Minibinder variants against a Halorhabdus hydrolase

An arginine on a target loop, paired with binder aspartates and packed against an aromatic ring, is the most distinctive residue of this site. The target is a haloacid dehalogenase domain protein hydrolase from Halorhabdus, and the binder is a 66-residue minibinder. The structures and binding effects described here are plausible, but all are computed predictions and none is measured.

Target sequence: MNLGFDLDGVLLNSAADLAWLDRGLDNALAELDIEPTESNRRKLYPDALADLEAVAAEFDVEPDRLWATRTRHYTESKVTAIQSGELTPFADLDAIDRLTDETLFCVSNSPQDVVESFLETTGYDEGFDVAVGRGQSREALDRLKPDPAMFDPVADALGDGAYVYVGDRDSDREFAARTGMGYVHLDRRERTLAEAVETIKGGTWEQPANASIDLSPSSESR

Starting binder: MIDWYAYLNDDQREQAEANTRRFLAAKGADNFSDDEKKDILDDFSWGVAYKYGVAAQVPDPPLARR

A model of the two together, with the target as the first chain:
């Protein structure tokens, strides 16, 4: 069976600290010669960048340059935070070792380099057969979960079989529904990864029901 | 739901509050009710509680086996 995991809020305790985000966005503003005010930093947060063209016009910057600069500094800051221990995995990450008969993959809206750095830093880079994060191009904005596109590299690498996805948000449930995967909801305030692993080994998961999307504002950490 | 903020020490509460302020600044604080702001603080309080081993002092709901 093929078993996929979200990163933020599932494997990585992203809710513990957001200081790395402000540092990354301030570095992006500095490179663009834009004053690093709270108002300008806010325009680089995920909700504001849903309209990249409007933010780019306000800053008098090419949209592709704004996106590339923001995503590079965002990525570098989050990678550094993971490598330094500012952001840490959940202590029960090794519960994955109980999945001896399953092929493991990761799909995250975090940048590809963040996903890879997490797996390398935790020593799970060889334990996951496929790791998919957000691309650096502007088109990557249109392909974030719950859009099914991020599953394509997984399906290409792993082929036919049963798929189950573990996530902590309604967009993860919808991503699983749109891609035909079973779903296990892991709200870390209620359950551990070890408990979710026991549910999966017991053969219990949600089947796709509806393609409902939670578009409420959210941090990339949860 | 557990009140994770109540289990934090003063330094940990300051960290959770700072994270909450960063989030609300990004989203526009006026877009959230007082109850929604409290839930957001609870979410960030849990993240801090977990990081510093405070969450292990509070029982998690057991997951029923199949």
């Amino acid at each position: 069976m093929n078993l996929g995991f979200d990163l933020d809020g599932v494997l990585l305790n992203s809710a513990a600290d957001l200081a790395w985000l402000d540092r990354g966005l301030d570095n992006a503003l500095a490179e663009l010669d834009i004053e690093p005010t709270e108002s300008n930093r806010r325009k680089l947060y995920p909700d504001a960048l849903a309209d990249l063209e409007a933010v780019a016009a306000e800053f008098d910057v090419e949209p592709d340059r704004l996106w590339a600069t923001r995503t590079r500094h965002y990525t570098e800051s989050k990678v550094t935070a993971i490598q330094s221990g500012e952001l840490t995995p959940f202590a029960d990450l090794d519960a994955i070792d109980r999945l001896t008969d399953e092929t493991l993959f990761c799909v995250s809206n975090s940048p590809q380099d963040v996903v890879e750095s997490f797996l390398e830093t935790t020593g799970y880079d060889e334990g996951f057969d496929v790791a998919v994060g957000r691309g650096q191009s502007r088109e990557a904005l249109d392909r974030l979960k719950p859009d099914p596109a991020m599953f394509d590299p997984v399906a290409d690498a792993l082929g036919d079989g049963a798929y189950v996805y573990v996530g902590d948000r309604d967009s993860d449930r919808e991503f699983a529904a749109r891609t035909g995967m079973g779903y296990v909801h892991l709200d870390r305030r209620e359950r551990t990864l070890a408990e979710a692993v026991e549910t999966i080994k017991g053969g219990t998961w949600e089947q796709p029901a509806n393609a409902s999307i939670d578009l409420s504002p959210s941090s990339e950490s949860r | 739901m557990i009140d994770w903020y109540a289990y934090l020490n003063d330094d940990q509460r300051e960290q959770a509050e700072a994270n909450t302020r960063r989030f609300l600044a990004a989203k526009g604080a006026d877009n959230f009710s007082d109850d929604e702001k409290k839930d957001i603080l609870d979410d960030f309080s849990w993240g801090v509680a977990y990081k510093y081993g405070v969450a292990a002092q509070v029982p998690d709901p057991p997951l029923a086996r199949r």

That arginine is target Arg189, which meets Asp39, Asp42 and Trp46 on the binder's second helix. The binder's first helix lies along target Ala16 to Asp22 and reaches Tyr45 and Asp47. Each mutant is made from, and compared with, the best design so far, called the parent.

The first mutant changes binder leucine 63 to phenylalanine, in the C-terminal tail, where the leucine has no lasting contact with the target. Predicted affinity is about the same. The phenylalanine finds no stable partner either, so its larger hydrophobic surface probably goes unused. The parent stays.

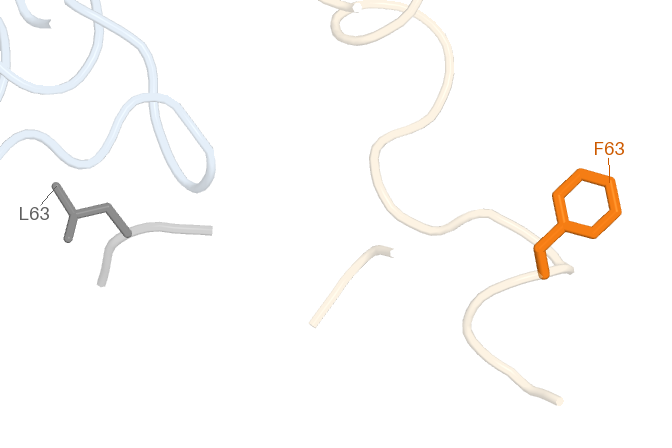
Leucine 63 to phenylalanine, with the parent laid onto the new pose, the old side chain gray and the new one orange; target residues, blue in close-ups, are too distant to draw here. In every panel, a dashed line is a polar contact in that particular model; the discussion ignores those that don't recur across predictions.

Binder lysine 27 to histidine alters a first-helix residue that lies against target Asp47 and forms a salt bridge with it. This leaves predicted affinity essentially unchanged, and lysine is retained. The salt bridge gives way to a hydrogen bond from the histidine's backbone to Asp47, while binder Arg65 comes to rest on target Glu190. These gains may offset the lost charge pair.

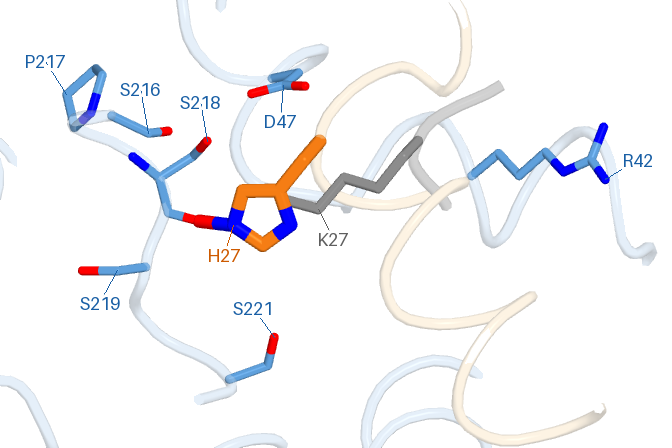
Lysine 27 to histidine, with target Arg42, Asp47 and the stretch around Ser218.

Binder leucine 63 to proline returns to the tail residue that lacks a regular target partner. Predicted affinity holds level, and the change is dropped. The mutant cannot be placed reliably on the target, so its contacts offer no explanation.

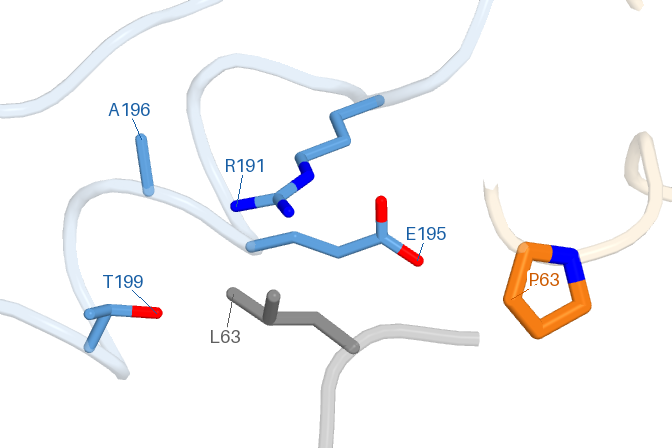
Leucine 63 to proline, laid onto the parent's pose near target Arg191, Glu195, Ala196 and Thr199.

In the first helix, binder arginine 22 changes to lysine. The arginine lies across target Leu18 and Ala19 and makes a salt bridge with target Asp22. Predicted affinity is lower, so arginine stays. No dependable pose emerges, but positive charge alone appears insufficient. Arginine's longer reach and broad guanidinium group may let it cover the target helix and pair with the acid at once.

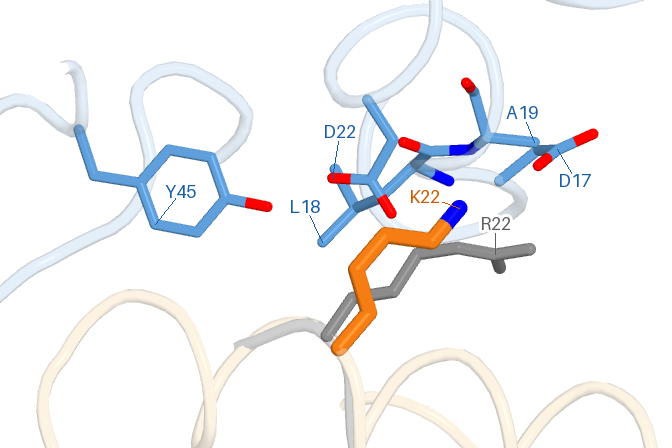
Arginine 22 to lysine, laid onto the parent's pose beside target Leu18, Ala19 and Asp22.

Binder arginine 66 to histidine affects the end of the chain, which has no persistent contact with the target. There is no appreciable shift in predicted affinity, and the parent stands. The mutant's placement is uncertain, though the outcome fits a terminal residue that contributes little.

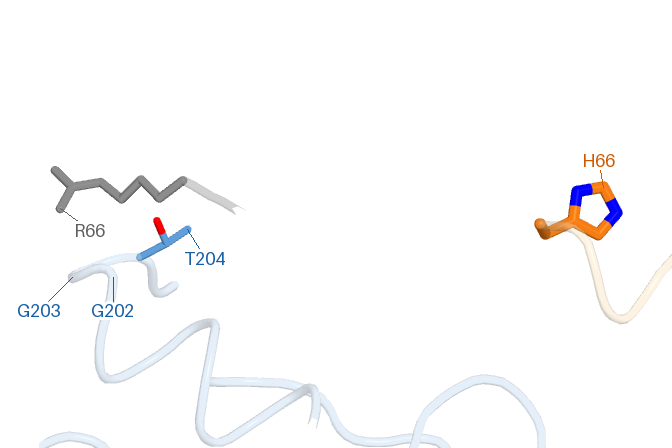
Arginine 66 to histidine, laid onto the parent's pose near target Gly202, Gly203 and Thr204.

On the second helix, binder tyrosine 50 changes to leucine. The tyrosine rests against target Phe90 and hydrogen bonds to the backbone of Ala91. The mutant has lower predicted affinity and is set aside. Its binding arrangement is unresolved. Leucine is hydrophobic but has neither the flat ring nor the hydroxyl, and either loss could be responsible.

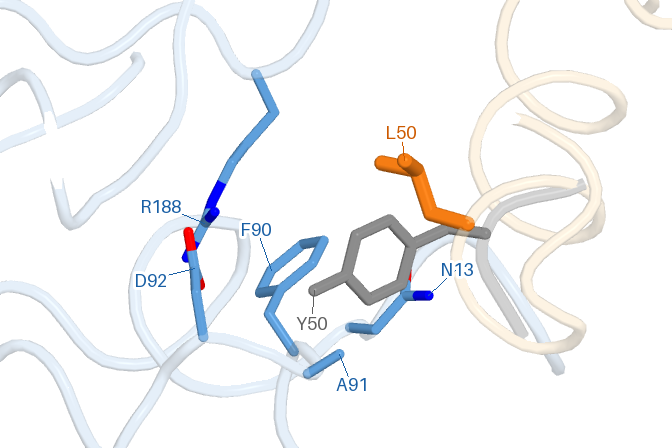
Tyrosine 50 to leucine, with target Asn13, Phe90, Ala91, Asp92 and Arg188.

Binder arginine 22 to proline replaces the side chain that spans target Leu18, Ala19 and Asp22. Predicted affinity comes out lower, and arginine is kept. There is no trustworthy pose to inspect. Proline cannot form the salt bridge and may distort the helix, but since lysine also falls short, the simplest shared explanation is the loss of arginine's particular fit.

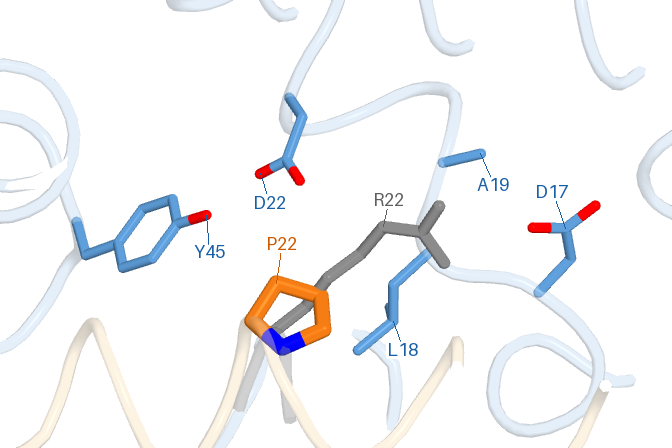
Arginine 22 to proline, laid onto the parent's pose beside target Leu18, Ala19 and Asp22.

Binder tryptophan 46 to phenylalanine changes the second-helix ring that sits against target Phe90, Arg188 and Arg189. Predicted affinity is higher, and this mutant becomes the parent. The phenylalanine remains against both arginines, though it does not engage Phe90 in this model. With no contact added, the benefit may come from fit, the smaller ring settling more easily beside the arginines' long side chains.

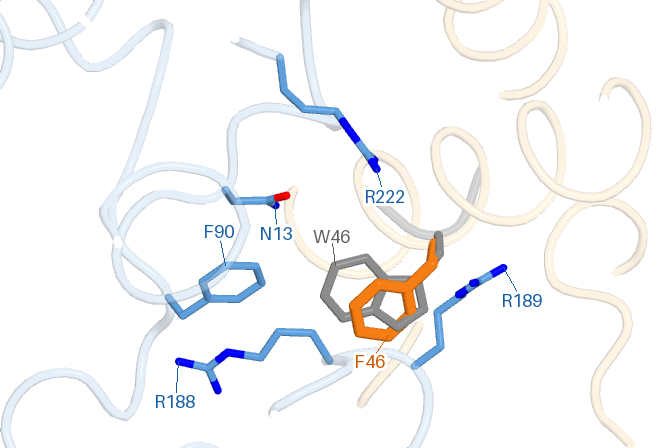
Tryptophan 46 to phenylalanine, with target Asn13, Phe90, Arg188, Arg189 and Arg222.

One helical turn away, binder aspartate 43 changes to asparagine. In the current parent, the aspartate forms salt bridges with target Arg169 and Arg222. The result is higher predicted affinity, so Asn43 is carried forward with Phe46. The asparagine only grazes target Ala15 and Arg189, while binder Trp4 now leans on Arg189. Giving up salt bridges would usually be expected to cost something. Possibly the neutral amide eases repulsion from binder Asp39 and Asp42, or the new Trp4 contact outweighs the loss.

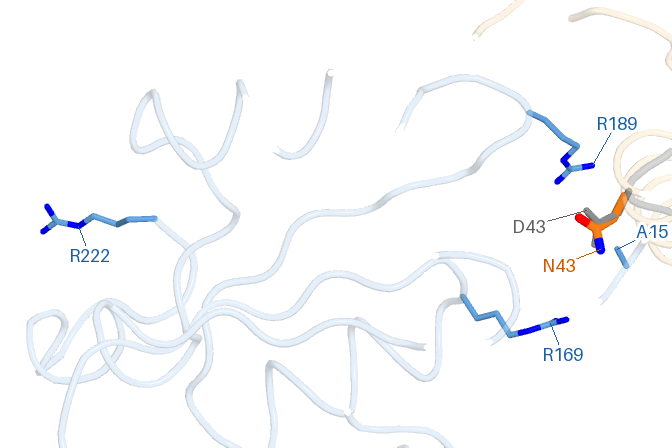
Aspartate 43 to asparagine, with target Ala15, Arg169, Arg189 and Arg222.

Binder asparagine 31 to alanine falls in the loop between the helices, where the asparagine just brushes target Asp47. Predicted affinity is far lower, and the change is rejected. The mutant has no reliable placement, and so faint a contact does not explain the size of the effect. Asparagine often stabilizes turns, so it may help set the shape of this loop.

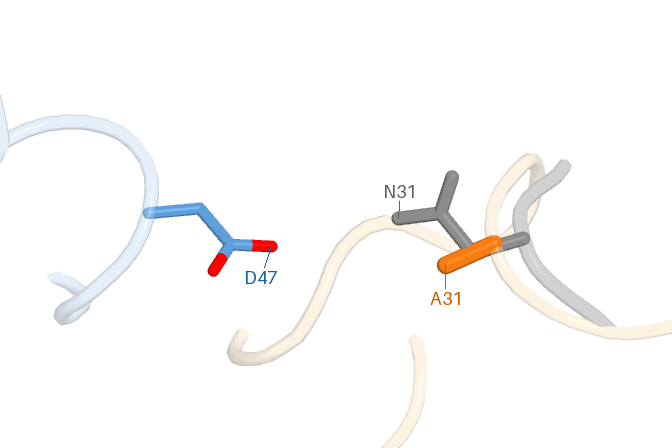
Asparagine 31 to alanine, laid onto the parent's pose near target Asp47.

In the tail, binder leucine 63 changes to asparagine. The leucine by now makes glancing contact with target Thr192. Mutant and parent have similar predicted affinity, so leucine remains. The asparagine hydrogen bonds to the backbone of target Arg188, but an exposed bond may do little more than replace one with water. As with phenylalanine and proline, the identity of this residue seems to matter little.

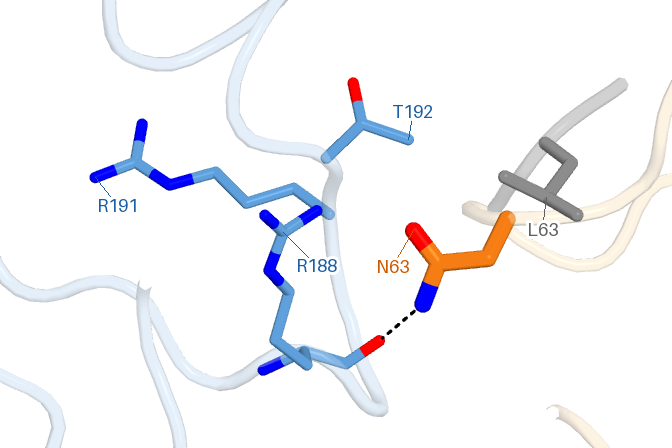
Leucine 63 to asparagine, with target Arg188, Arg191 and Thr192.

Binder asparagine 19 to leucine swaps a first-helix residue that hydrogen bonds to the backbone of target Ala16 and Leu18 and sits against Asp17. Predicted affinity is much lower, and asparagine stays. The mutant settles into no convincing pose. Leucine is similar in size but cannot make those bonds, so it would probably cover polar backbone groups without satisfying them.

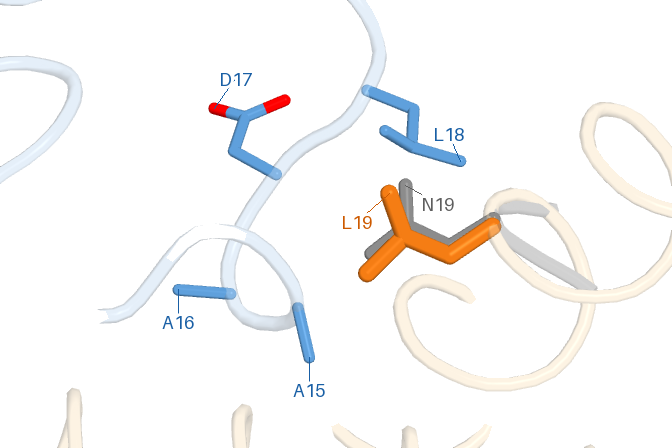
Asparagine 19 to leucine, laid onto the parent's pose beside target Ala15, Ala16, Asp17 and Leu18.

In the second helix, binder glycine 47 changes to valine. The glycine's backbone hydrogen bonds to target Asn13. This mutant is far lower in predicted affinity and is not kept. Its position on the target is undetermined. A backbone bond requires close approach, which a branched side chain would likely obstruct.

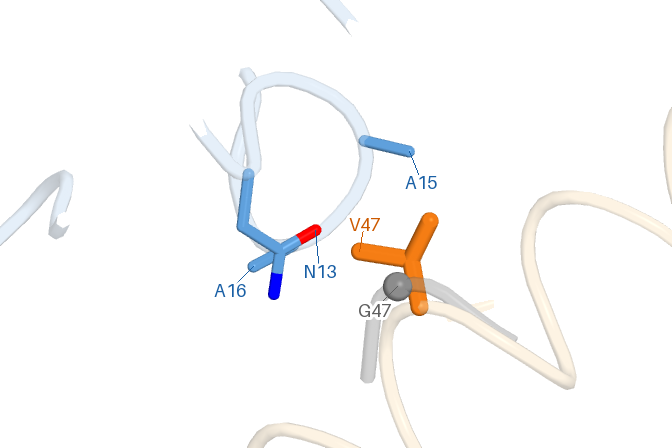
Glycine 47 to valine, laid onto the parent's pose beside target Asn13, Ala15 and Ala16.

Binder glycine 47 to arginine puts a long, flexible, charged side chain at the same contact with target Asn13. Predicted affinity is again far lower, and the parent stands. The binder adopts a different pose, in which the arginine lies against target Glu38 and forms a salt bridge with it. That pairing probably reflects displacement from a site with no room for arginine.

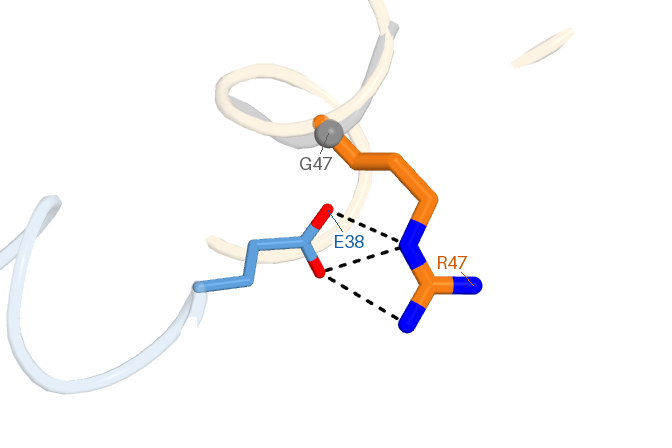
Glycine 47 to arginine, with the parent laid onto the new pose and target Glu38 drawn.

Binder glycine 47 to serine adds a small polar side chain where the backbone meets target Asn13. Here too predicted affinity is much lower, so glycine is retained. No clear pose is available. With branched, long and small replacements all disfavored, the likely requirement is the absence of a side chain.

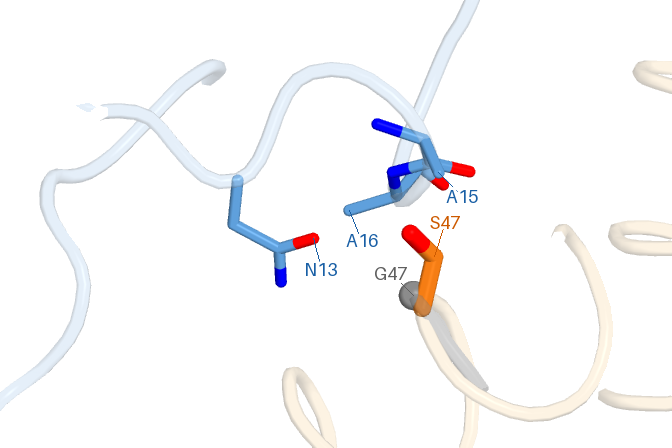
Glycine 47 to serine, laid onto the parent's pose beside target Asn13, Ala15 and Ala16.

Binder proline 61 to tyrosine changes a tail residue with no sustained target contact. Predicted affinity is far higher, and Tyr61 joins Asn43 and Phe46 in the new parent. The tyrosine hydrogen bonds to the backbone of target Arg188 and lies along Arg189 and Glu190. Next to it, binder Pro62 gains contact with target Glu195. A large ring with a polar tip suits this charged loop, and it plausibly anchors a stretch of tail that was loose before.

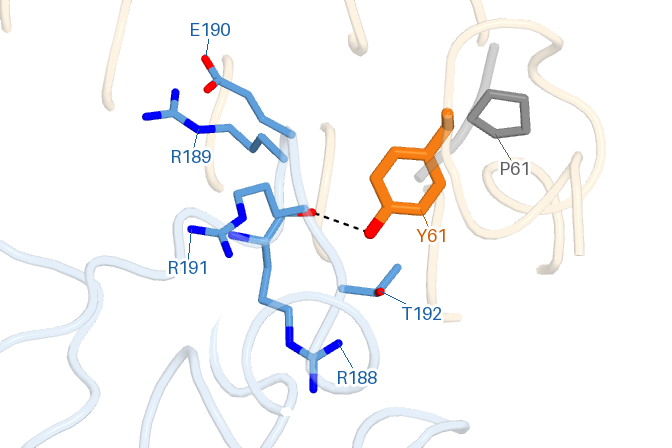
Proline 61 to tyrosine, with the target loop from Arg188 to Thr192.

Binder proline 62 to lysine alters that neighbor, which now nestles against target Glu190, Thr192 and Glu195. Lower predicted affinity follows, and proline stays. The lysine keeps only the contact with Glu195, and binder Tyr61 loses its contact with Glu190. Despite the nearby acids, no salt bridge appears. Proline's compact, rigid ring probably both fits this surface and helps position the tyrosine.

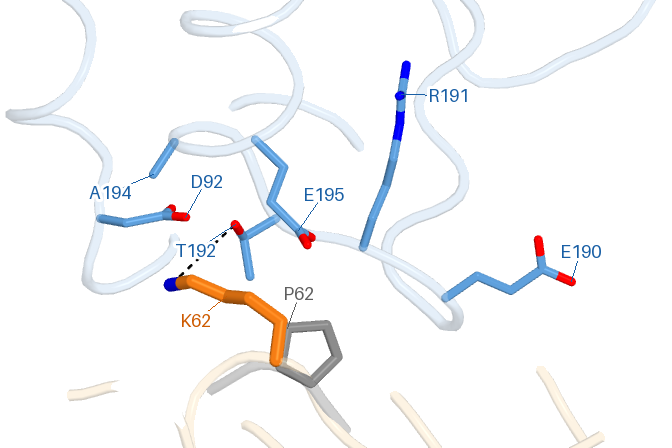
Proline 62 to lysine, with target residues including Asp92, Glu190, Thr192 and Glu195.

Binder valine 48 to phenylalanine enlarges a second-helix residue in light contact with target Ala15 and Ala16. Predicted affinity is far lower, and valine is kept. The new ring presses against Ala16, but binder Gln15 and Asn19 lose their hydrogen bonds to its backbone, and Asn19 also parts from target Asp17. The added bulk seems to wedge the first helix away from the target.

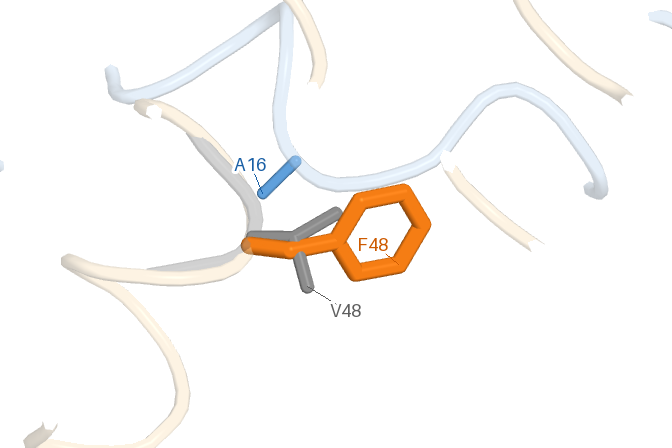
Valine 48 to phenylalanine, with target Ala16.

The best design of the series carries aspartate 43 to asparagine, tryptophan 46 to phenylalanine and proline 61 to tyrosine. Its predicted affinity is far higher than that of the starting binder, and its interface is modelled with confidence.

Final binder: MIDWYAYLNDDQREQAEANTRRFLAAKGADNFSDDEKKDILDNFSFGVAYKYGVAAQVPDYPLARR

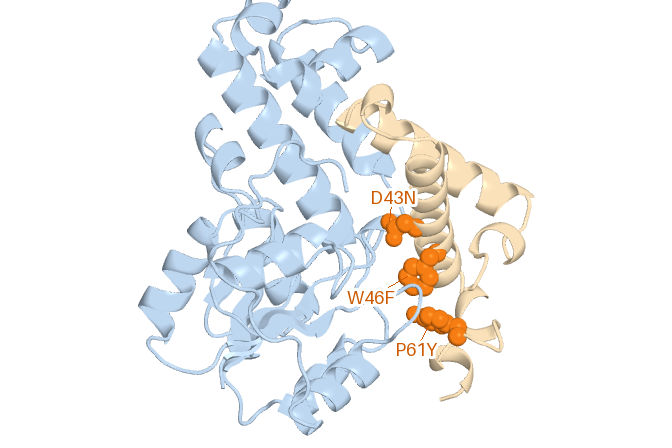
The final complex, with the target pale blue, the binder pale orange and the side chains that differ from the start as orange spheres.

The predictions favor a binder that fits closely along target Asn13 to Asp22. That means glycine at binder position 47, asparagine at 19 to bond with the target backbone, and arginine at 22 to cover Leu18 and Ala19 while pairing with Asp22. A modest side chain at 48 appears to leave room for this arrangement. Binder Gln15 and Phe44 also contact this stretch, though neither is varied.

Around target Phe90 and the Arg189 loop, the predictions favor aromatic binder residues: phenylalanine over tryptophan at 46, and tyrosines at 50 and 61 that combine packing with hydrogen bonds to the target backbone, with proline at 62 alongside. Binder Asp39 and Asp42, also untested, keep their salt bridges to Arg189, while neutral asparagine is preferred to aspartate at 43.

The changes tried at binder positions 27, 63 and 66 make little predicted difference. The ones the predictions advise against are adding a side chain at 47, adding bulk at 48, making 19 hydrophobic, and giving up Arg22, Tyr50, Pro62 or the loop residue Asn31, however little that asparagine seems to touch.